Side-chain swaps in a nanobody against a DUF448 protein

The target is the DUF448 domain-containing protein from Desulfobulbus.

Target sequence: MKRGHVPLRTCRGCGSRRPQKELQRLVYRQGILVESEKGMGRAVYCCRSMMCWKRLQKNKKILKRAFRLQG

Starting nanobody, numbered sequentially along the chain: QGQLVESGGGLVQPGGSLRLSCADAGSNFSDAVMAWYRQAPGKERELVARIIWDGDTNYADFVKGRFTISRDNAKSTLYLQMNSLKPEDTAMYYCARNSLPNGRIRLYWGQGTRVTVSA

Folding the sequences together gives this model.
Amino acid sequence: MKRGHVPLRTCRGCGSRRPQKELQRLVYRQGILVESEKGMGRAVYCCRSMMCWKRLQKNKKILKRAFRLQG
Amino acid sequence: QGQLVESGGGLVQPGGSLRLSCADAGSNFSDAVMAWYRQAPGKERELVARIIWDGDTNYADFVKGRFTISRDNAKSTLYLQMNSLKPEDTAMYYCARNSLPNGRIRLYWGQGTRVTVSA
Repeated sequence: MKRGHVPLRTCRGCGSRRPQKELQRLVYRQGILVESEKGMGRAVYCCRSMMCWKRLQKNKKILKRAFRLQG
Repeated sequence: QGQLVESGGGLVQPGGSLRLSCADAGSNFSDAVMAWYRQAPGKERELVARIIWDGDTNYADFVKGRFTISRDNAKSTLYLQMNSLKPEDTAMYYCARNSLPNGRIRLYWGQGTRVTVSA
């Protein structure tokens, strides 16, 4: 049983905690979400599903926080 | 195809109005996040307004109240109604589509339509 070495992140679409490798890493660029494979900066994580992406794009708290964190 | 084509730009006096259109030829427009951006000479491209698939909108602080973004999913067309135009609104205006084909986020741009506001 593997443990301890795979970072978990929260999908900001559905709230599930999943291994980071199973999620998309997204950053805000000029008010729109784009995929970022790596790098420094503020990111949100999201399952690779249309449902989670749509929920994320309606999450006003996450969108407002992401703008402040980039600003 | 994935082409976005803007139209409706032009020369207008301060206080005037314009309606921009963006036709999206051949994508699943109805699931996309659509947006208008602008770029004035010597400045970075900036968000003007954003609208998601169900009609919810967000506006940049500088345009809220004067501009209205809308979409017609049946015609795969995005609109920007611009009222009370000011000289500082002079810019190239770009349509953008943000969508998730096959689980990968994609961002597509149109060629732009020019808006000039001058006395």

All structures and outcomes here are computed, not measured, and may not reflect real binding.

Candidate 1. G103N adds a side chain at binder Gly103, a CDR3 residue that only grazes target Gln24 and Arg48. Under this swap, interaction with the target is predicted to be unaffected, and the starting design is kept. Asn103 rests against target Arg48 and hydrogen bonds through its backbone to target Gln24, but these contacts apparently add little.

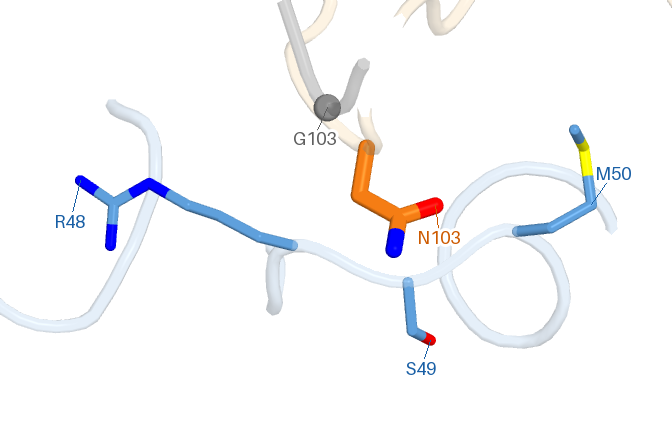
G103N, with the old residue in gray, the new side chain in orange, and target Arg48, Ser49 and Met50 in blue. In every panel, a dashed line is a polar contact in that particular model; the text counts only contacts that most of the models share.

Candidate 2. D56N removes the charge from binder Asp56 in CDR2, which lightly brushes target Lys58. According to the prediction, the candidate binds about as well as the starting design, which stays. Asn56 has no lasting target contact, while binder Leu47 now meets target Phe67. So marginal a contact with the lysine probably leaves little to lose.

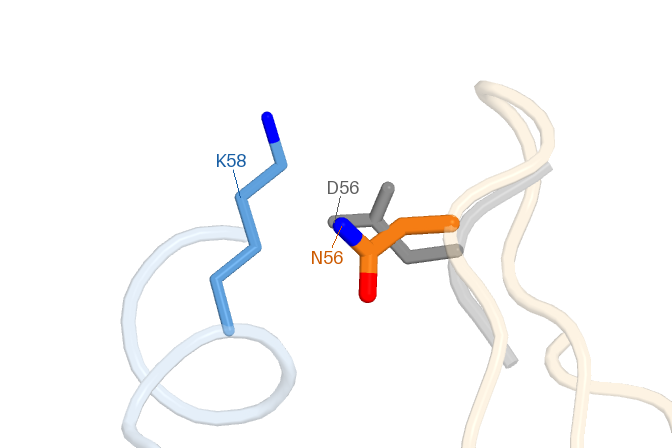
D56N, shown with target Lys58.

Candidate 3. R50Y+R104Y replaces binder Arg50 in CDR2, which hydrogen bonds to the backbone and side chain of target Gln57, and Arg104 in CDR3, which forms a salt bridge with target Glu35. The predicted verdict on binding is no change, so neither swap is kept. Tyr50 hardly reaches the target, while Tyr104 lies against target Arg48 and binder Leu47 against target Gly31. New packing may offset the lost polar contacts.

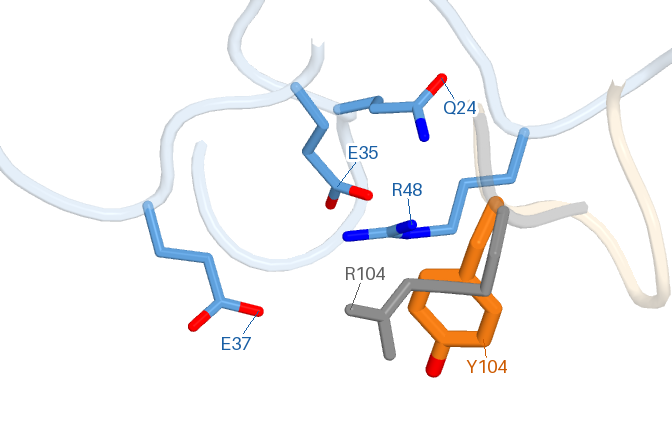
R104Y, shown with target Gln24, Glu35, Glu37 and Arg48.

Candidate 4. L100V shortens binder Leu100, a CDR3 residue resting on target Ser49, Met50 and Trp53. In essence, the swap leaves predicted binding where it is, and leucine stays. Val100 contacts only target Trp53, which suggests that this aromatic ring supplies most of the useful packing for leucine too.

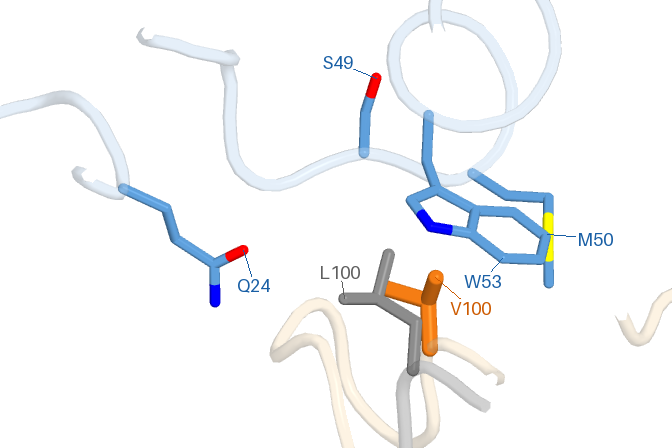
L100V, shown with target Ser49, Met50 and Trp53.

Candidate 5. W53Q replaces the binder's own Trp53, in CDR2, which covers Trp53, Lys54, Gln57 and Lys58 on a helical stretch of the target. Under this swap, the modelled interaction is about as favourable as before, and tryptophan is retained. Gln53 touches only target Lys54. Binder Ile52 now meets target Gln57 and binder Asn98 meets target Trp53, perhaps compensating for the missing ring.

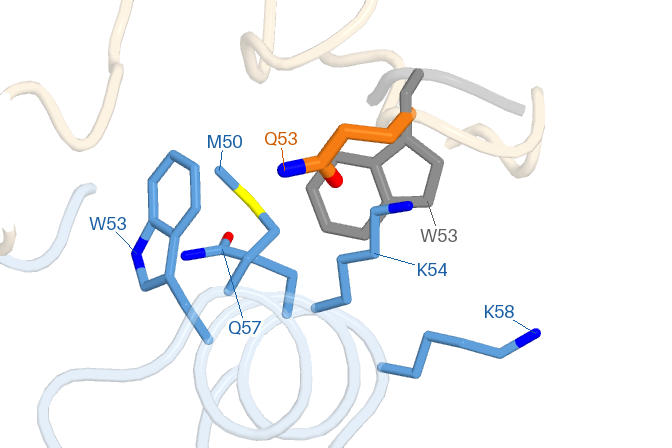
Binder swap W53Q, shown with target Trp53, Lys54, Gln57 and Lys58.

Candidate 6. I105M lengthens binder Ile105 in CDR3, which sits against target Leu26, on a strand, and target Trp53. The prediction has this candidate binding much like the starting design, so the swap is dropped. Met105 keeps those partners and also reaches target Leu33. Extra nonpolar contact alone seems to bring no benefit here.

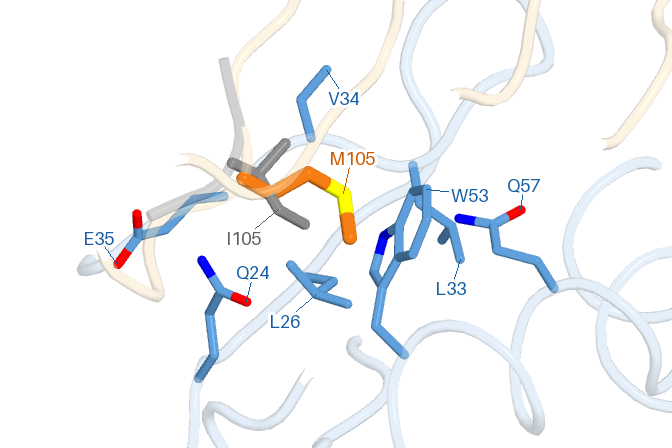
I105M, shown with target Leu26, Leu33 and Trp53.

Candidate 7. V33I+L100N alters binder Val33 in CDR1, which contacts target Trp53 and Gln57, and Leu100, which contacts target Ser49, Met50 and Trp53. The computed verdict is steady binding, and the pair is set aside. Ile33 keeps the same partners as valine. Asn100 stays against target Trp53 and hydrogen bonds to target Gln24, plausibly making up for lost packing. Elsewhere, target Glu35 trades its salt bridge with binder Arg104 for a hydrogen bond to the backbone of binder Ile105.

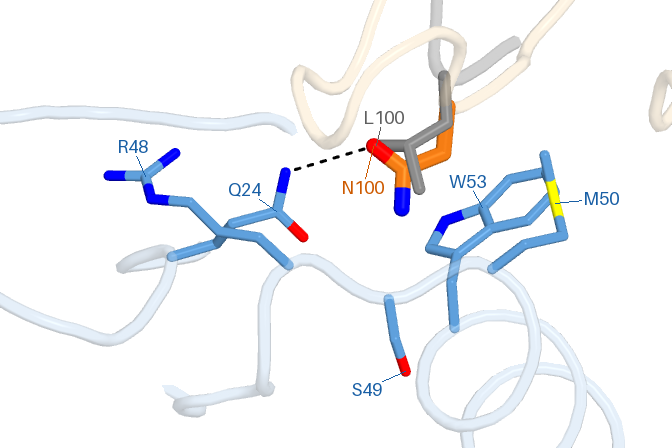
L100N, shown with target Gln24, Ser49, Met50 and Trp53.

Candidate 8. D31Y+L107V changes binder Asp31 in CDR1, which packs and forms a salt bridge with target Lys54, and Leu107 in CDR3, which touches target Ile32. Overall, the pair moves predicted binding neither up nor down and is not adopted. Tyr31 lies against target Lys54 without the charge pairing, and Val107 contacts target Ile32 and Val34. Added nonpolar contact may balance the lost salt bridge.

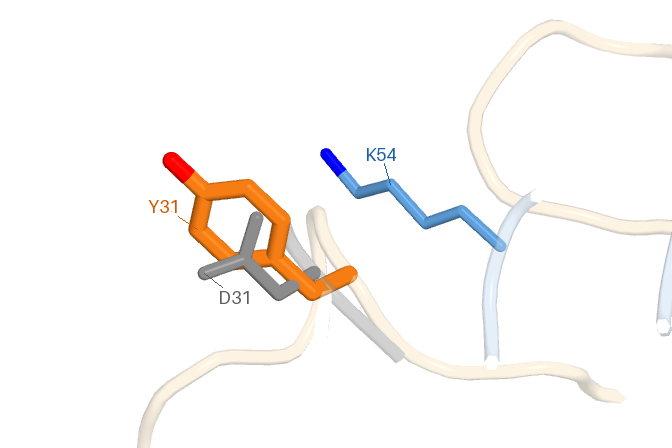
D31Y, shown with target Lys54.

Candidate 9. D31S puts a small, neutral side chain in place of binder Asp31, the salt-bridge partner of target Lys54. With this swap, interaction with the target is expected to be unaffected, and aspartate remains. Ser31 only skims target Met50 and Trp53. The salt bridge thus appears dispensable, possibly because water competes for the charged groups.

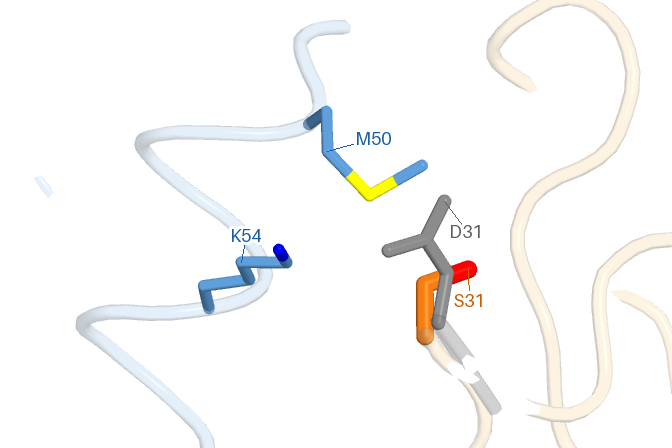
D31S, shown with target Met50 and Lys54.

Candidate 10. R50M+L107W replaces binder Arg50, hydrogen bonded to target Gln57, and Leu107, which leans on target Ile32. According to the prediction, the candidate binds no differently from the starting design, still the best design so far. Met50 makes only glancing contacts, while Trp107 keeps target Ile32 and hydrogen bonds to the backbone of target Leu33. Binder Trp53 and Leu100 both lose their packing against target Trp53, so gains and losses may cancel.

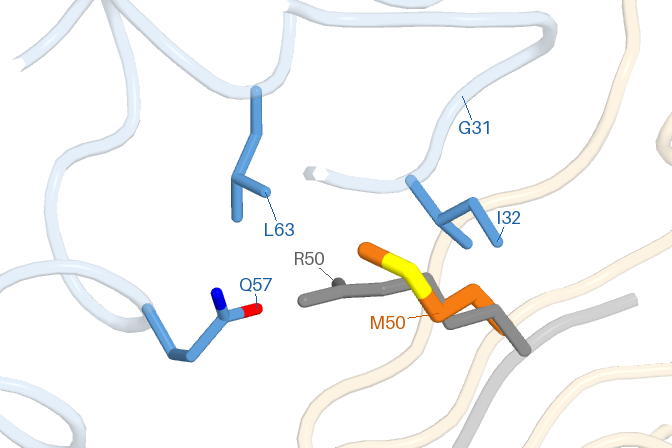
R50M, shown with target Gly31, Ile32, Gln57 and Leu63.

Candidate 11. L100M places an unbranched side chain at binder Leu100, which rests on target Ser49, Met50 and Trp53. The predicted verdict is improved binding, and this becomes the best design so far. Met100 keeps those partners and extends to target Arg48. Target Trp53 also gains contact with binder Asn98 while losing binder Val33 and Trp53. Methionine's length and flexibility probably let it follow this loop-to-helix surface, which valine and asparagine cover only in part.

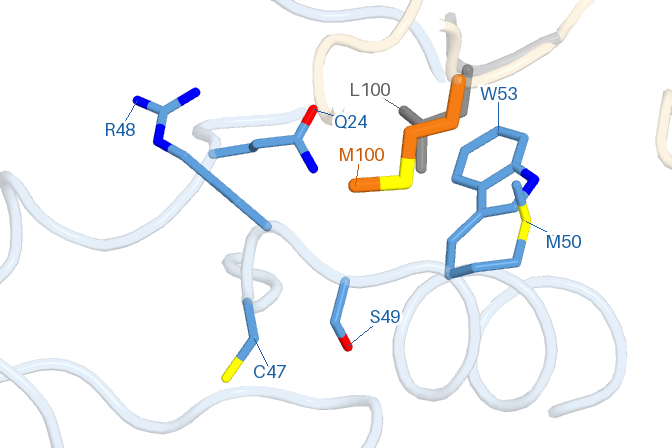
L100M, shown with target Arg48, Ser49, Met50 and Trp53.

Candidate 12. I105L, made with Met100 in place, moves the branch point of binder Ile105. In this background, isoleucine contacts target Gln24, Leu26 and Trp53, and its backbone hydrogen bonds to that glutamine. In effect, the swap leaves computed binding level and is not kept. Leu105 contacts target Val34, Glu35 and Trp53, while binder Met100 exchanges target Ser49 and Met50 for Gln24. The packing seems to be rearranged without being improved.

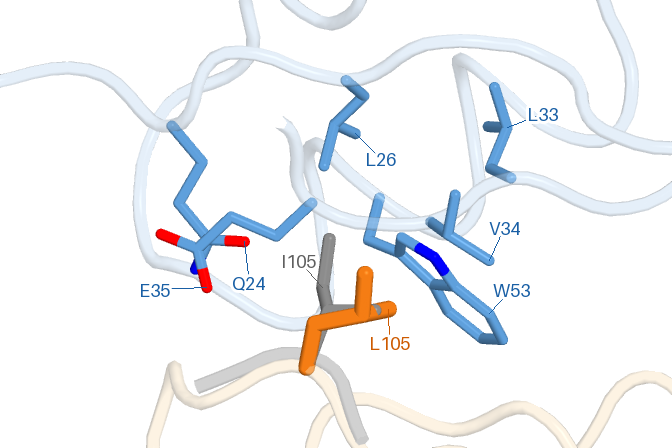
I105L, shown with target Gln24, Leu26, Val34, Glu35 and Trp53.

Candidate 13. I105T introduces a hydroxyl at binder Ile105, whose side chain lies against target Gln24, Leu26 and Trp53. Under this swap, interaction with the target is predicted to be favoured, and it is carried forward with L100M. Thr105 keeps the backbone bond to target Gln24, adds side-chain hydrogen bonds to target Gln24 and Trp53, and nestles against target Leu26 and Leu33. Threonine likely suits this mixed site because it satisfies polar groups that the isoleucine, leucine and methionine side chains do not. Binder Arg50 also gains contact with target Leu63, and binder Asp61 with target Gln70.

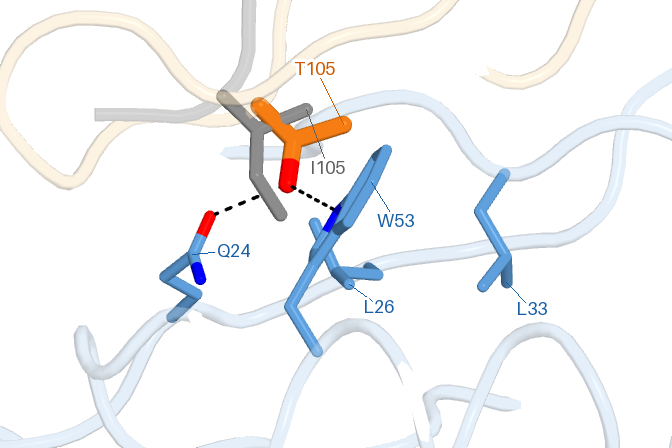
I105T, shown with target Gln24, Leu26, Leu33 and Trp53.

Candidate 14. N98F+G103D makes two changes in CDR3. Binder Asn98 touches target Ile32 and hydrogen bonds to target Gln57 and the backbone of target Leu33, while the backbone of binder Gly103 bonds to target Arg48. According to the prediction, the candidate binds worse than the best design so far, and it is discarded. Phe98 keeps only the packing, Asp103 retains the backbone bond, and binder Asp61 loses target Gln70. A phenyl ring's inability to replace asparagine's hydrogen bonds is a plausible cause, although neither swap is tested alone.

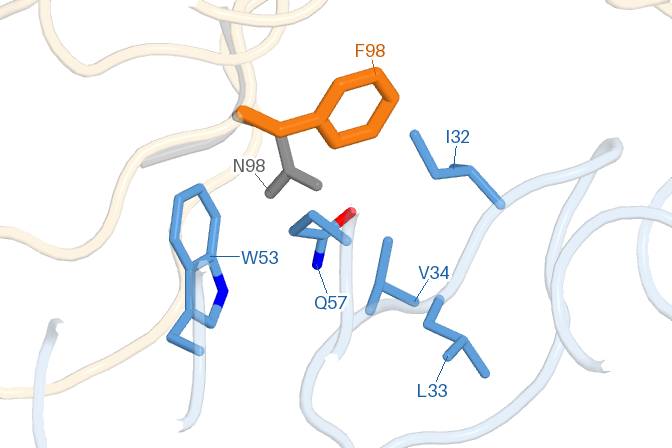
N98F, shown with target Ile32, Leu33 and Gln57.

Candidate 15. I52H+G103E changes binder Ile52 in CDR2, which lies along target Lys58, and Gly103, whose backbone bonds to target Arg48. The modelled verdict is unchanged binding, and neither swap is retained. His52 contacts target Gln57 and hydrogen bonds to its backbone, while binder Arg50 loses its own bond to that backbone, perhaps an even exchange. Glu103 adds packing against target Arg48 and preserves the backbone bond.

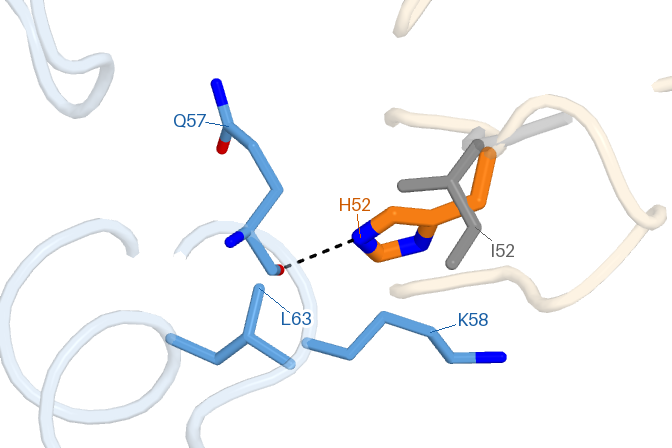
I52H, shown with target Gln57, Lys58 and Leu63.

Candidate 16. R50H shortens binder Arg50, which hydrogen bonds to target Gln57 and now also touches target Leu63. On balance, the swap does not shift predicted binding, and arginine stays. His50 merely grazes target Gly31, and binder Asp61 loses target Gln70. Together with the tyrosine and methionine candidates, this suggests that the interface depends little on the arginine.

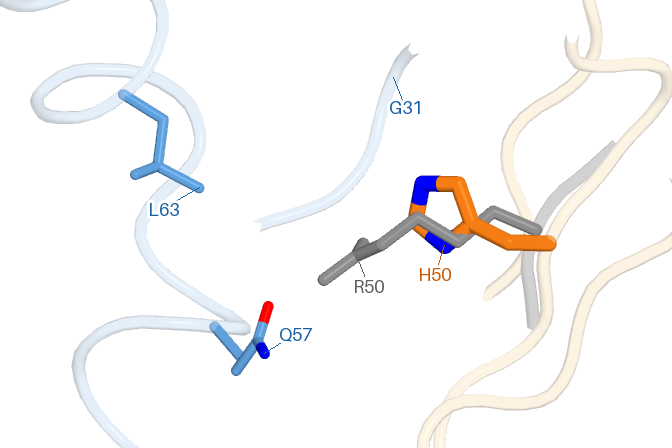
R50H, shown with target Gly31, Gln57 and Leu63.

Candidate 17. N58M replaces binder Asn58, a CDR2 residue in contact with target Leu69. Under this swap, the expected interaction is essentially unaffected, and the best design so far stands. Met58 lies against target Lys60 instead. Exchanging one packing partner for another probably gains little, and methionine cannot pair with the lysine's charge.

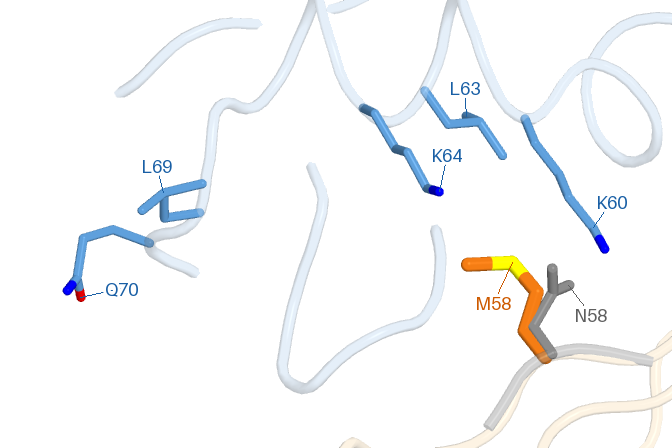
N58M, shown with target Lys60, Leu63 and Leu69.

Candidate 18. I52D+N58D puts acidic side chains at binder Ile52, which touches target Lys58, and binder Asn58, which touches target Leu69. The prediction puts binding level with the best design so far, so the pair is not kept. Binder Asp52 and Asp56 form salt bridges with target Lys58, while binder Asp58 pairs with target Lys60 and contacts target Phe67. The cost of stripping water from clustered charges, or the lost contact between binder Asp61 and target Gln70, may cancel these gains.

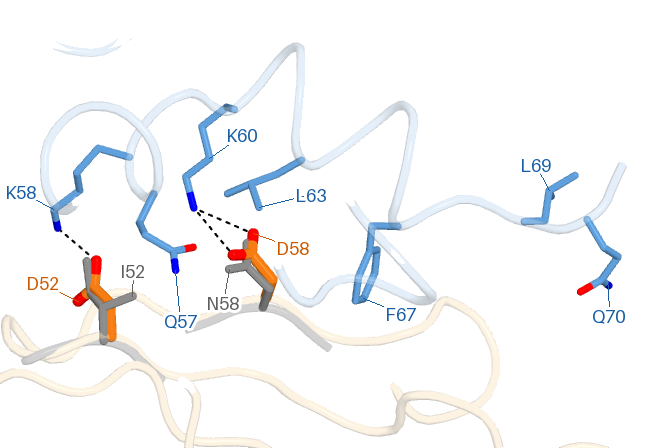
I52D+N58D, shown with target Lys58, Lys60, Phe67 and Leu69.

Candidate 19. V33I+N58D enlarges binder Val33, now resting only on target Gln57, and adds a charge at binder Asn58, beside target Leu69. The predicted verdict is improved binding, and both swaps are kept. Ile33 spans target Trp53 and Gln57, and Asp58 forms a salt bridge with target Lys60. Binder Arg104 gains a salt bridge with target Glu37, and the backbones of binder Thr105 and target Glu35 now hydrogen bond, although binder Arg50 loses its bonds to target Gln57. Fuller packing and charge pairing may work together. Neither swap can take sole credit, since each also appears in a different pair with no predicted gain.

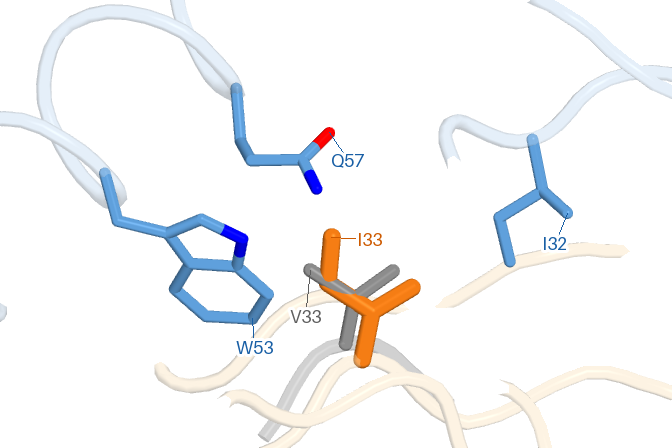
V33I, shown with target Ile32, Trp53 and Gln57.

The best design overall is V33I+N58D+L100M+I105T. It is predicted to bind far better than the starting nanobody, and its interface is modelled with confidence.

Final sequence: QGQLVESGGGLVQPGGSLRLSCADAGSNFSDAIMAWYRQAPGKERELVARIIWDGDTDYADFVKGRFTISRDNAKSTLYLQMNSLKPEDTAMYYCARNSMPNGRTRLYWGQGTRVTVSA

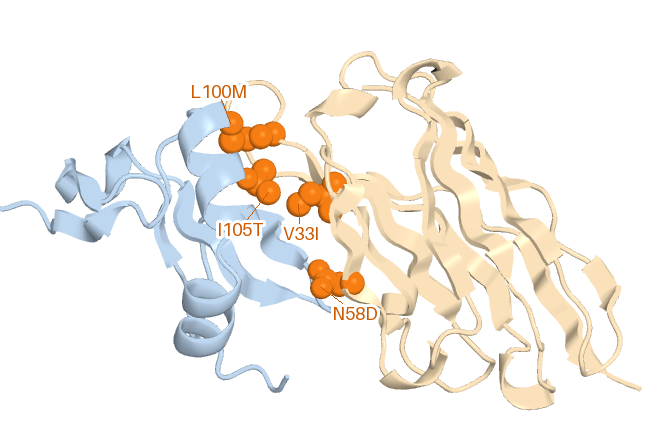
The final complex, with the target in pale blue, the binder in pale orange and the side chains that differ from the start as orange spheres.

The predictions favour a binder that surrounds target Trp53 and hydrogen bonds to the neighbouring strands. The clearest preferences lie in CDR3. Binder position 100 does best with a long, flexible, nonpolar side chain reaching from target Arg48 to Trp53, and position 105 with a small hydroxyl-bearing one that bonds to target Gln24 and Trp53. Binder Asn98 links the target strand at Leu33 to the helix at Gln57, while a nonpolar residue at binder position 107 covers target Ile32.

Outside CDR3, the predictions favour isoleucine at binder position 33 combined with aspartate at 58, facing target Lys60. Binder Asp31, Asp54 and Asp56 complement target Lys54 and Lys58, but extra salt bridges do not reliably raise predicted binding, and binder positions 31, 50, 53 and 56 tolerate the replacements tried. Shorter side chains at binder position 100 and other nonpolar ones at 105 bring no predicted gain. The change to avoid is an aromatic ring at binder position 98 together with aspartate at 103, most likely because it gives up the hydrogen bonds of Asn98.